# Design review: an antibody Fv against a bacterial translational repressor

The target is the cytotoxic translational repressor of a bacterial toxin-antitoxin stability system.

Target sequence (residues cited without a prefix): MKWIIETTKKAGKQLNKLPESARLAYFTLAKEMELYGPYRTNWQHYGKLKNSDDCYHCHIVSGKPTYVVCWEIQDKKLKILEVYYVGTHENVPY

Starting Fv (heavy chain H: and light chain L:, each numbered sequentially): VH: QVQLVQSGAEVKKPGESVKVSCKASGYTFTSYAMHWVRQAPGQGLEWMGWILADNGDTQYNEKFKGRVTITADKSTSTAYMELSSLRSEDTAVYYCARHNKTDGYWGQGTTVTVSS VL: DIQMTQSPSSLSASVGDRVTITCKASQNIFLNLAWYQQKPGKAPKLLISSASSLQSGVPSRFSGSGSGTDFTLTISSLQPEDFATYFCQQLMGSPLTFGQGTKVEIK

Predicted complex (target, then binder):
Amino acid sequence: MKWIIETTKKAGKQLNKLPESARLAYFTLAKEMELYGPYRTNWQHYGKLKNSDDCYHCHIVSGKPTYVVCWEIQDKKLKILEVYYVGTHENVPY
Amino acid sequence: QVQLVQSGAEVKKPGESVKVSCKASGYTFTSYAMHWVRQAPGQGLEWMGWILADNGDTQYNEKFKGRVTITADKSTSTAYMELSSLRSEDTAVYYCARHNKTDGYWGQGTTVTVSS
Amino acid sequence: DIQMTQSPSSLSASVGDRVTITCKASQNIFLNLAWYQQKPGKAPKLLISSASSLQSGVPSRFSGSGSGTDFTLTISSLQPEDFATYFCQQLMGSPLTFGQGTKVEIK
């Protein structure tokens, strides 16, 4: 059973503003999470965010700027997660 | 430069436990998962699990679930793998590794020999 | 689980030969494939990440190609120091899995 990848309205708008390379990297990450879940140790700087129960992040494009994706596991039994940030490292919500 | 330095070789008897350490240096220990992989003599590589040292999250290969415990100490930048109820087929070299899409750093390996 | 089928299991070749090793994943892993070299008594050494990205310090005679399920490691001109066992590894999903290895022997 595949994971359901939800996107907040804010993250959806952020996706529309990404340069092409970052947008393609995001969709690769999202497809991997859909197929194999939220634990993406294969992505750079994958980790759990401090002071969170189930919020995670990784870097999808390294450079200047570095692009970051943040997601929250909503329901492990139903396999639902939500992407709530896609943008530069400078503007991360954490 | 990234370095992963493991504890020395161990000789154990069936039914005992072994705890192998892996001290990391040259990077932010909490920013990357640490994986454990073993290799029995003359055989291929077998993934055992990973830990995120920041919060202690782990994932284990189900073949070892119940016998393997992976832990980390942030203050010393050291990961540990403990394998319990040892059997002769657990004789192998045990590696820690930090690997992702772009990088692959491995410890030197720790030989664990299980014999009666 | 994602199975990695590596072939051949062994080969013998002469210095200067072109050597090709293949790895097939049982499911789509995109570019989540690494190639390792292992010499006796040593830890694996990463040669190629993300299917085709050559690691720093690895000779340019090594190259990787492929995506999805079919991947190839190529040594364009085999050297005596290339005697080793080569493994592929998928990093797409747990359990992380390795090919069974290819032992390369120099004639």

Nothing here rests on measurement; every structure and every effect on binding is predicted.

Round 1. H:L52Y puts a larger, aromatic side chain in CDR-H2, where the leucine rests against target Y46 and G47. The variant's predicted binding falls far short of the starting design's. No reliable model of the complex emerges, so the new contacts are unknown, but the ring may be too large for the space against this target loop.

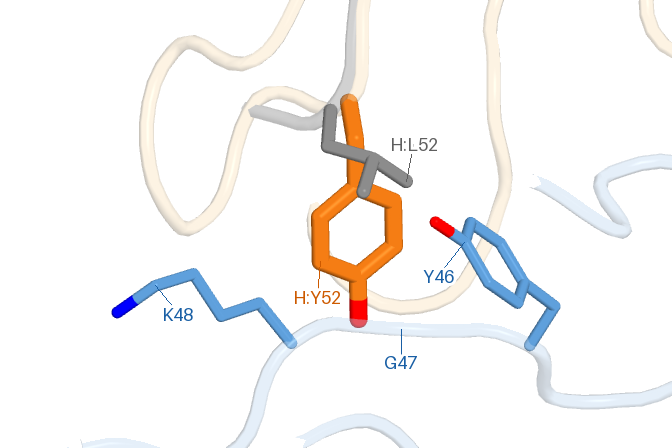
H:L52Y beside target Y46, G47 and K48, with the old side chain in gray, the new one in orange and target residues in blue. In every panel, a dashed line is a polar contact in that particular model; the description keeps to bonds found in a majority of the models.

Round 2. L:N32Q lengthens by one carbon a CDR-L1 amide that hydrogen-bonds to target E32 and N42. The replacement seems to diminish predicted affinity relative to the starting design. The variant cannot be placed on the target with confidence. Since glutamine offers the same functional group, the likely problem is reach: the longer side chain may be unable to meet both partners at once.

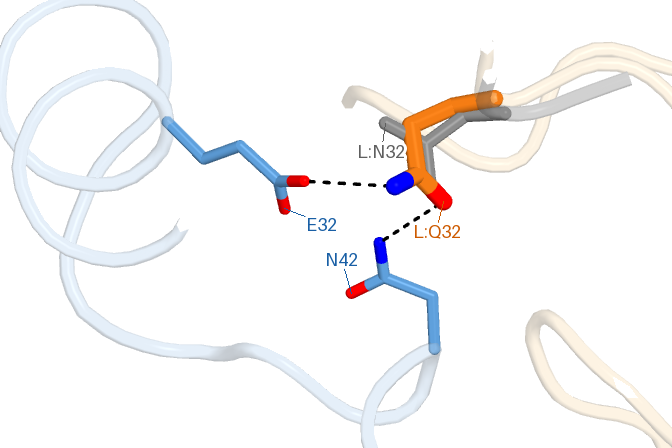
L:N32Q with target E32 and N42.

Round 3. H:Y32W/L:N32T enlarges a CDR-H1 ring that only grazes target H45, and puts threonine in place of the asparagine bonded to target E32 and N42. Given this pair, modelled binding drops sharply, and the bound arrangement is uncertain. Either replacement could be responsible, though rounds 2 and 3 together suggest that asparagine's particular geometry matters at L:32.

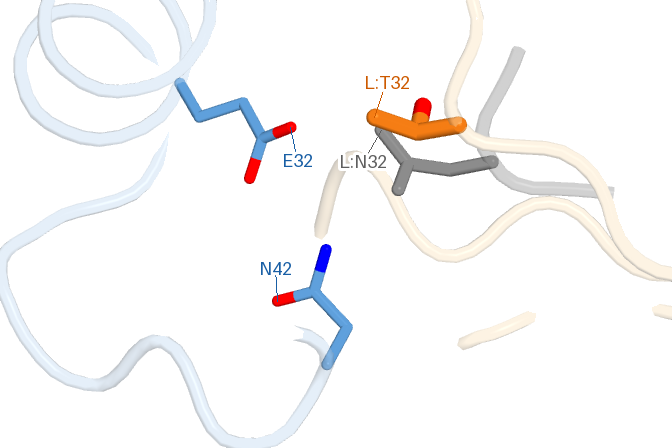
L:N32T with target E32 and N42.

Round 4. H:D54E/L:M92W extends a CDR-H2 acid at the fringe of target K48 and K50, and replaces a CDR-L3 methionine. That methionine lies against target E32, L35 and Y36, while its backbone hydrogen-bonds to R40. Judged against the starting design, the pair confers greatly diminished predicted binding. There is no dependable structure to inspect. A rigid indole may not fit where flexible methionine follows the target helix, but a cost from H:D54E cannot be excluded.

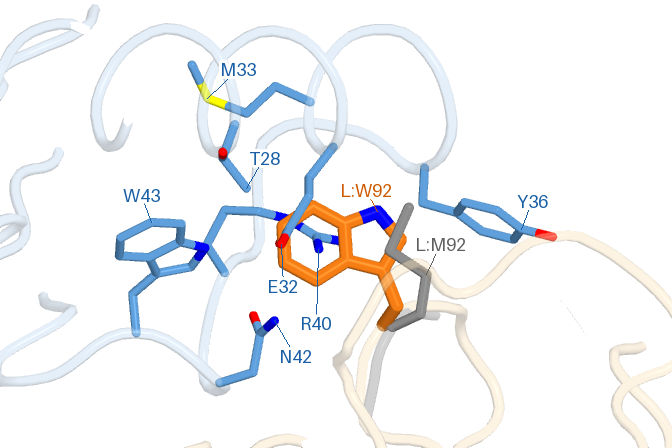
L:M92W overlaid on the earlier design's pose, among target residues including E32, Y36, R40 and N42.

Round 5. L:F30L trades an aromatic ring for a smaller aliphatic group in CDR-L1, where the phenylalanine contacts K31 and E32 of the target helix. The variant is predicted to outperform the starting design in binding and becomes the current lead. Leucine keeps the contact with K31 and gives up the one with E32. One possible reading is that it leaves more room for that target acid, which also engages H:K101 and L:N32.

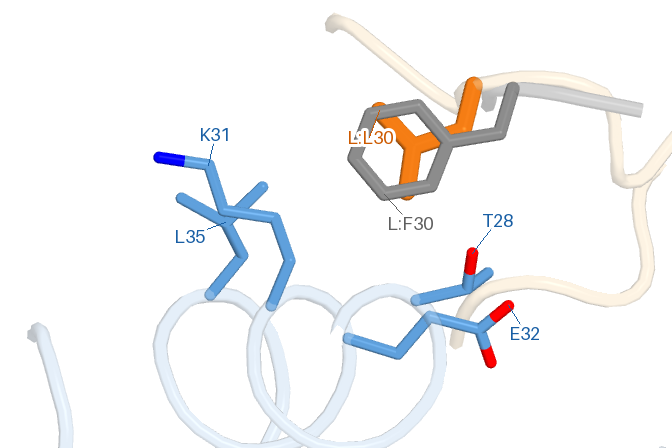
L:F30L with target T28, K31, E32 and L35.

Round 6. H:M34I introduces a branched side chain at a CDR-H1 position with no sustained target contact. It appears to leave computed affinity intact and is not carried forward. Isoleucine likewise makes no lasting contact, which probably explains why this hydrophobic exchange matters so little.

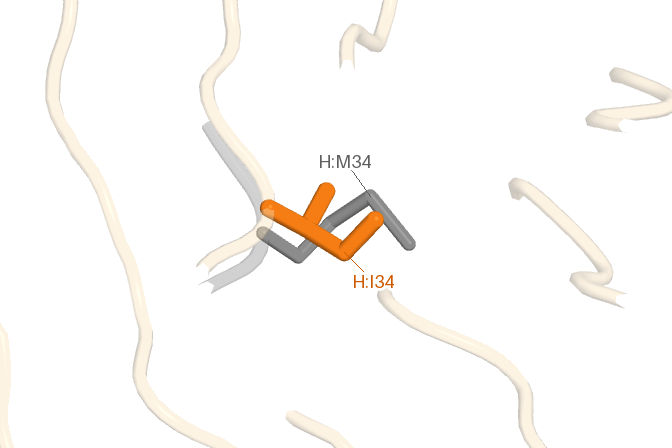
H:M34I, with no target residue near enough to be drawn.

Round 7. H:S31Y places a large ring in CDR-H1, where the serine only brushes target H45 and Y46. Predicted binding stays level, and the current lead keeps its serine. Tyrosine settles against H45, while elsewhere H:K74 comes close to the like-charged target K50. The added packing and the repulsion may offset each other, or both may be minor.

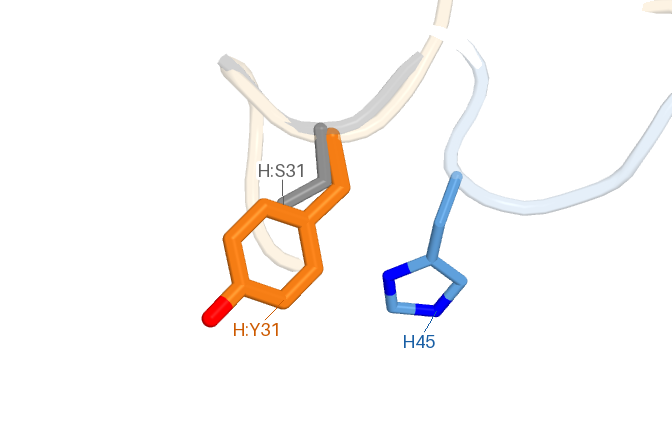
H:S31Y with target H45.

Round 8. H:N55S/L:L91I shortens a CDR-H2 residue that touches target K48 and reshapes a CDR-L3 residue whose backbone hydrogen-bonds to target N42. Judged against the current lead, the pair confers much stronger predicted binding, and both replacements are kept. Serine still touches K48, and isoleucine retains the backbone bond while adding packing against N42. The gain comes even though H:K74 again approaches target K50. A closer fit around N42 is a plausible cause, but neither replacement is tested alone.

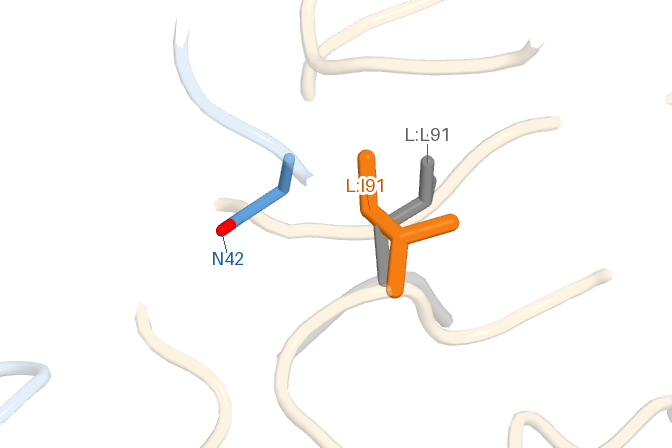
L:L91I with target N42.

Round 9. H:L52E puts an acid in place of the leucine lying on target Y46 and G47. In predicted binding, this variant underperforms the current lead. Glutamate keeps the G47 contact and hydrogen-bonds to the backbone of K48, but no longer covers Y46. Also lost are the lead's salt bridge from H:D57 to K48 and its hydrogen bond from H:Y32 to H45. The new bond apparently cannot repay these losses. With round 1, this suggests that the site suits a medium-sized nonpolar side chain.

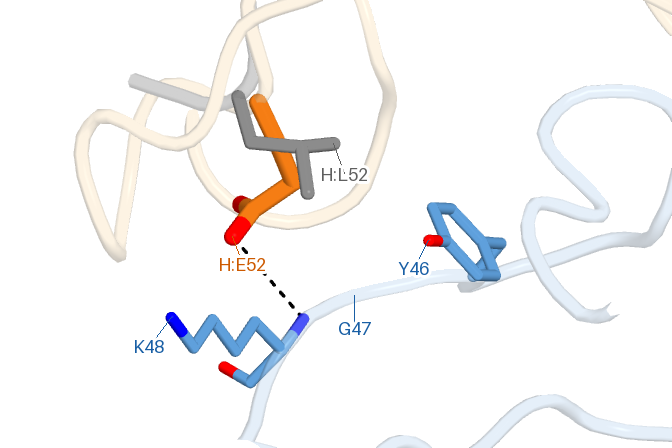
H:L52E with target Y46, G47 and K48.

Round 10. H:S31Y/H:H99V changes a serine that now rests on target H45 and a CDR-H3 histidine in marginal contact with target T41. The pair seems to leave modelled affinity unchanged, and neither replacement is adopted. Tyrosine also rests on H45, valine stays at the edge of T41, and the bond from H:Y32 to H45 disappears. Both positions appear to tolerate some variation.

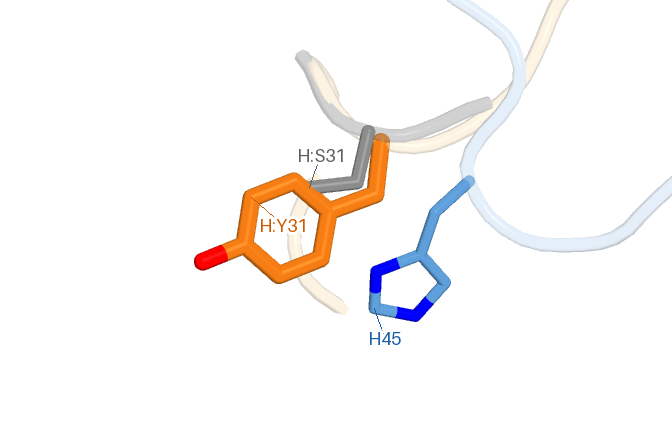
H:S31Y with target H45.

Round 11. H:Q59T/L:I91F shortens a CDR-H2 glutamine that leans on target Y39 and puts a ring in place of the isoleucine against target N42. With these replacements, predicted binding drops below that of the current lead. Threonine loses steady contact with the target, whereas phenylalanine keeps both the backbone bond and the packing at N42. H:K74 also moves away from target K50. The lost Y39 contact is the visible cost, although a poorer fit of the ring could contribute.

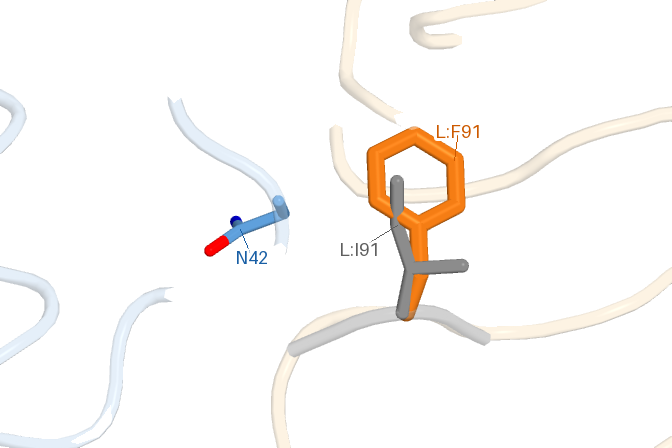
L:I91F with target N42.

Round 12. H:H99V/H:N100I makes adjacent CDR-H3 residues aliphatic; the histidine skims target T41 and the asparagine sits against N42. Compared with the current lead, the pair confers improved computed binding and is carried forward. Valine lightly touches T41 and N42, isoleucine spans N42 and Q44, and H:Y32 loses its bond to H45. Since H:H99V brings no net gain in round 10, the wider packing of H:I100 is the likelier cause, though the two may act together.

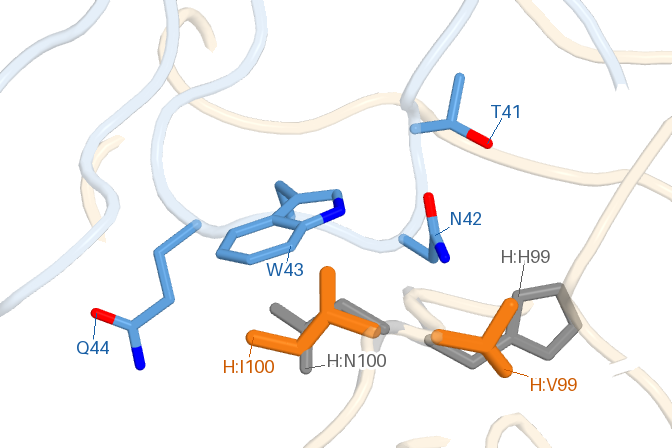
H:H99V/H:N100I with target T41, N42, W43 and Q44.

Round 13. H:S31R/H:S55E puts charged residues in place of two serines. The first touches and hydrogen-bonds to target H45, and the second touches K48. The variant is expected to bind less well than the current lead. Arginine reproduces the H45 contacts, and glutamate touches K48 without forming a salt bridge. Meanwhile H:Y32 shifts from target Q44 to H45, and H:Q59 leaves Y39. The longer side chains may unsettle the surrounding packing without gaining a charge pair, but their effects cannot be separated.

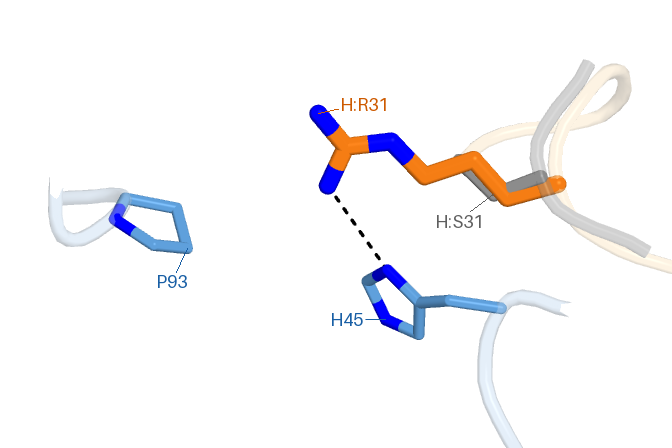
H:S31R with target H45 and P93.

Round 14. H:V99G/L:N28Y removes the side chain that grazes target T41 and N42, and adds a ring to a CDR-L1 position whose backbone hydrogen-bonds to target Y36. The pair seems to diminish predicted affinity severely, so the current lead stands. No trustworthy pose is available to explain the loss. Glycine could loosen CDR-H3, or tyrosine could disturb the loop beside Y36.

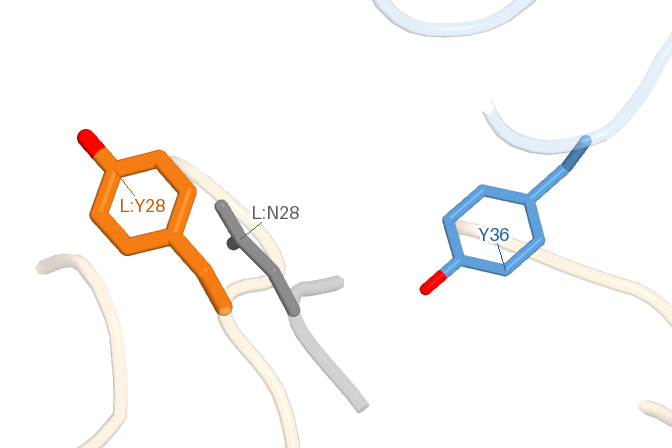
L:N28Y with target Y36.

Round 15. H:D57N neutralizes the CDR-H2 acid that forms a salt bridge with target K48. Modelled binding holds level, and the current lead keeps its aspartate. Asparagine makes only glancing contact with target K48 and Y56. The salt bridge therefore seems to add little, perhaps because its attraction is offset by the cost of removing water from the charges.

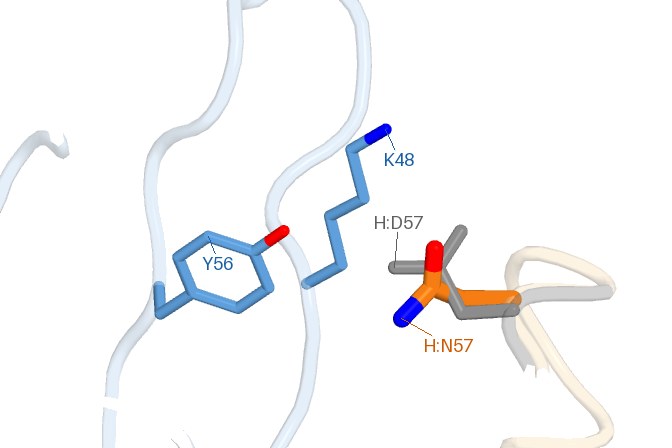
H:D57N with target K48 and Y56.

Round 16. H:D57W replaces the same partner of target K48 with a bulky indole. Set against the current lead, it confers weaker predicted binding and is not kept. Tryptophan contacts target Y39, Y46 and Y56, but the salt bridge goes, H:S55 loses K48 and H:Q59 loses Y39. Because asparagine is tolerated here, displacement of neighbors is a more likely explanation than loss of charge.

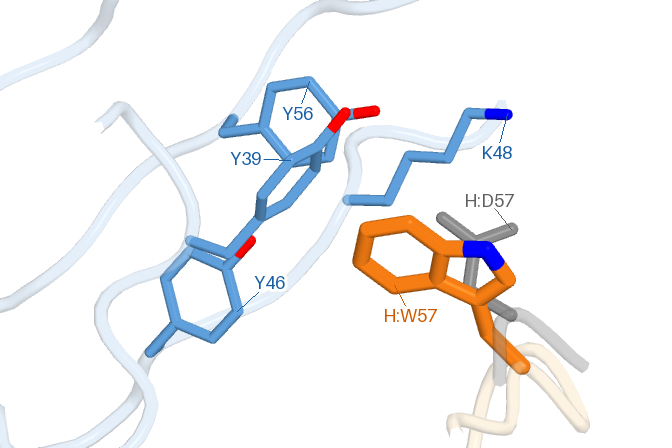
H:D57W with target Y39, Y46, K48 and Y56.

The best design overall is the lead from round 12, which carries H:N55S/H:H99V/H:N100I/L:F30L/L:L91I. It is predicted to bind far better than the starting Fv, and its interface is modelled with confidence.

Final sequence: VH: QVQLVQSGAEVKKPGESVKVSCKASGYTFTSYAMHWVRQAPGQGLEWMGWILADSGDTQYNEKFKGRVTITADKSTSTAYMELSSLRSEDTAVYYCARVIKTDGYWGQGTTVTVSS VL: DIQMTQSPSSLSASVGDRVTITCKASQNILLNLAWYQQKPGKAPKLLISSASSLQSGVPSRFSGSGSGTDFTLTISSLQPEDFATYFCQQIMGSPLTFGQGTKVEIK

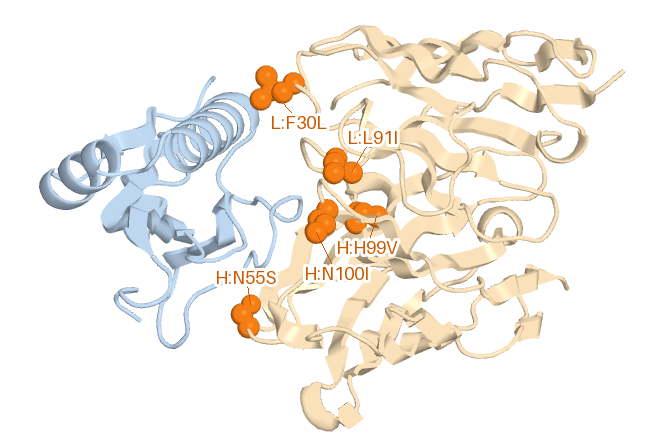
The final complex, with the target in pale blue, the binder in pale orange and side chains that differ from the start as orange spheres.

The predictions favor a binder that surrounds target N42 with both hydrogen bonds and aliphatic packing. L:N32 bonds to E32 and N42, and both variants that replace it fare worse. H:K101, which is never varied, forms a salt bridge with E32 and a backbone bond with N42. Beside these, the favored combinations place isoleucine at L:91 and H:100, with valine at H:99.

Along the target helix, the models favor leucine over phenylalanine at L:30 and retain flexible methionine at L:92, while L:I2, L:Q27 and the L:N28 backbone hold target Y36. On the heavy-chain side, H:A33 and H:W50 cover target T41. The preferred CDR-H2 has leucine at H:52 against Y46 and G47, a small serine at H:55 against K48, aspartate or asparagine at H:57, and glutamine at H:59 reaching Y39.

The predictions argue against large aromatics at H:52 and H:57 and an acid at H:52. With less certainty, since the evidence comes from paired replacements, they also disfavor rings at L:28, L:91 and L:92, glycine at H:99, and long charged residues at H:31 and H:55. Overall, they favor modest changes in shape that tighten the fit and preserve the polar contacts to target E32 and N42.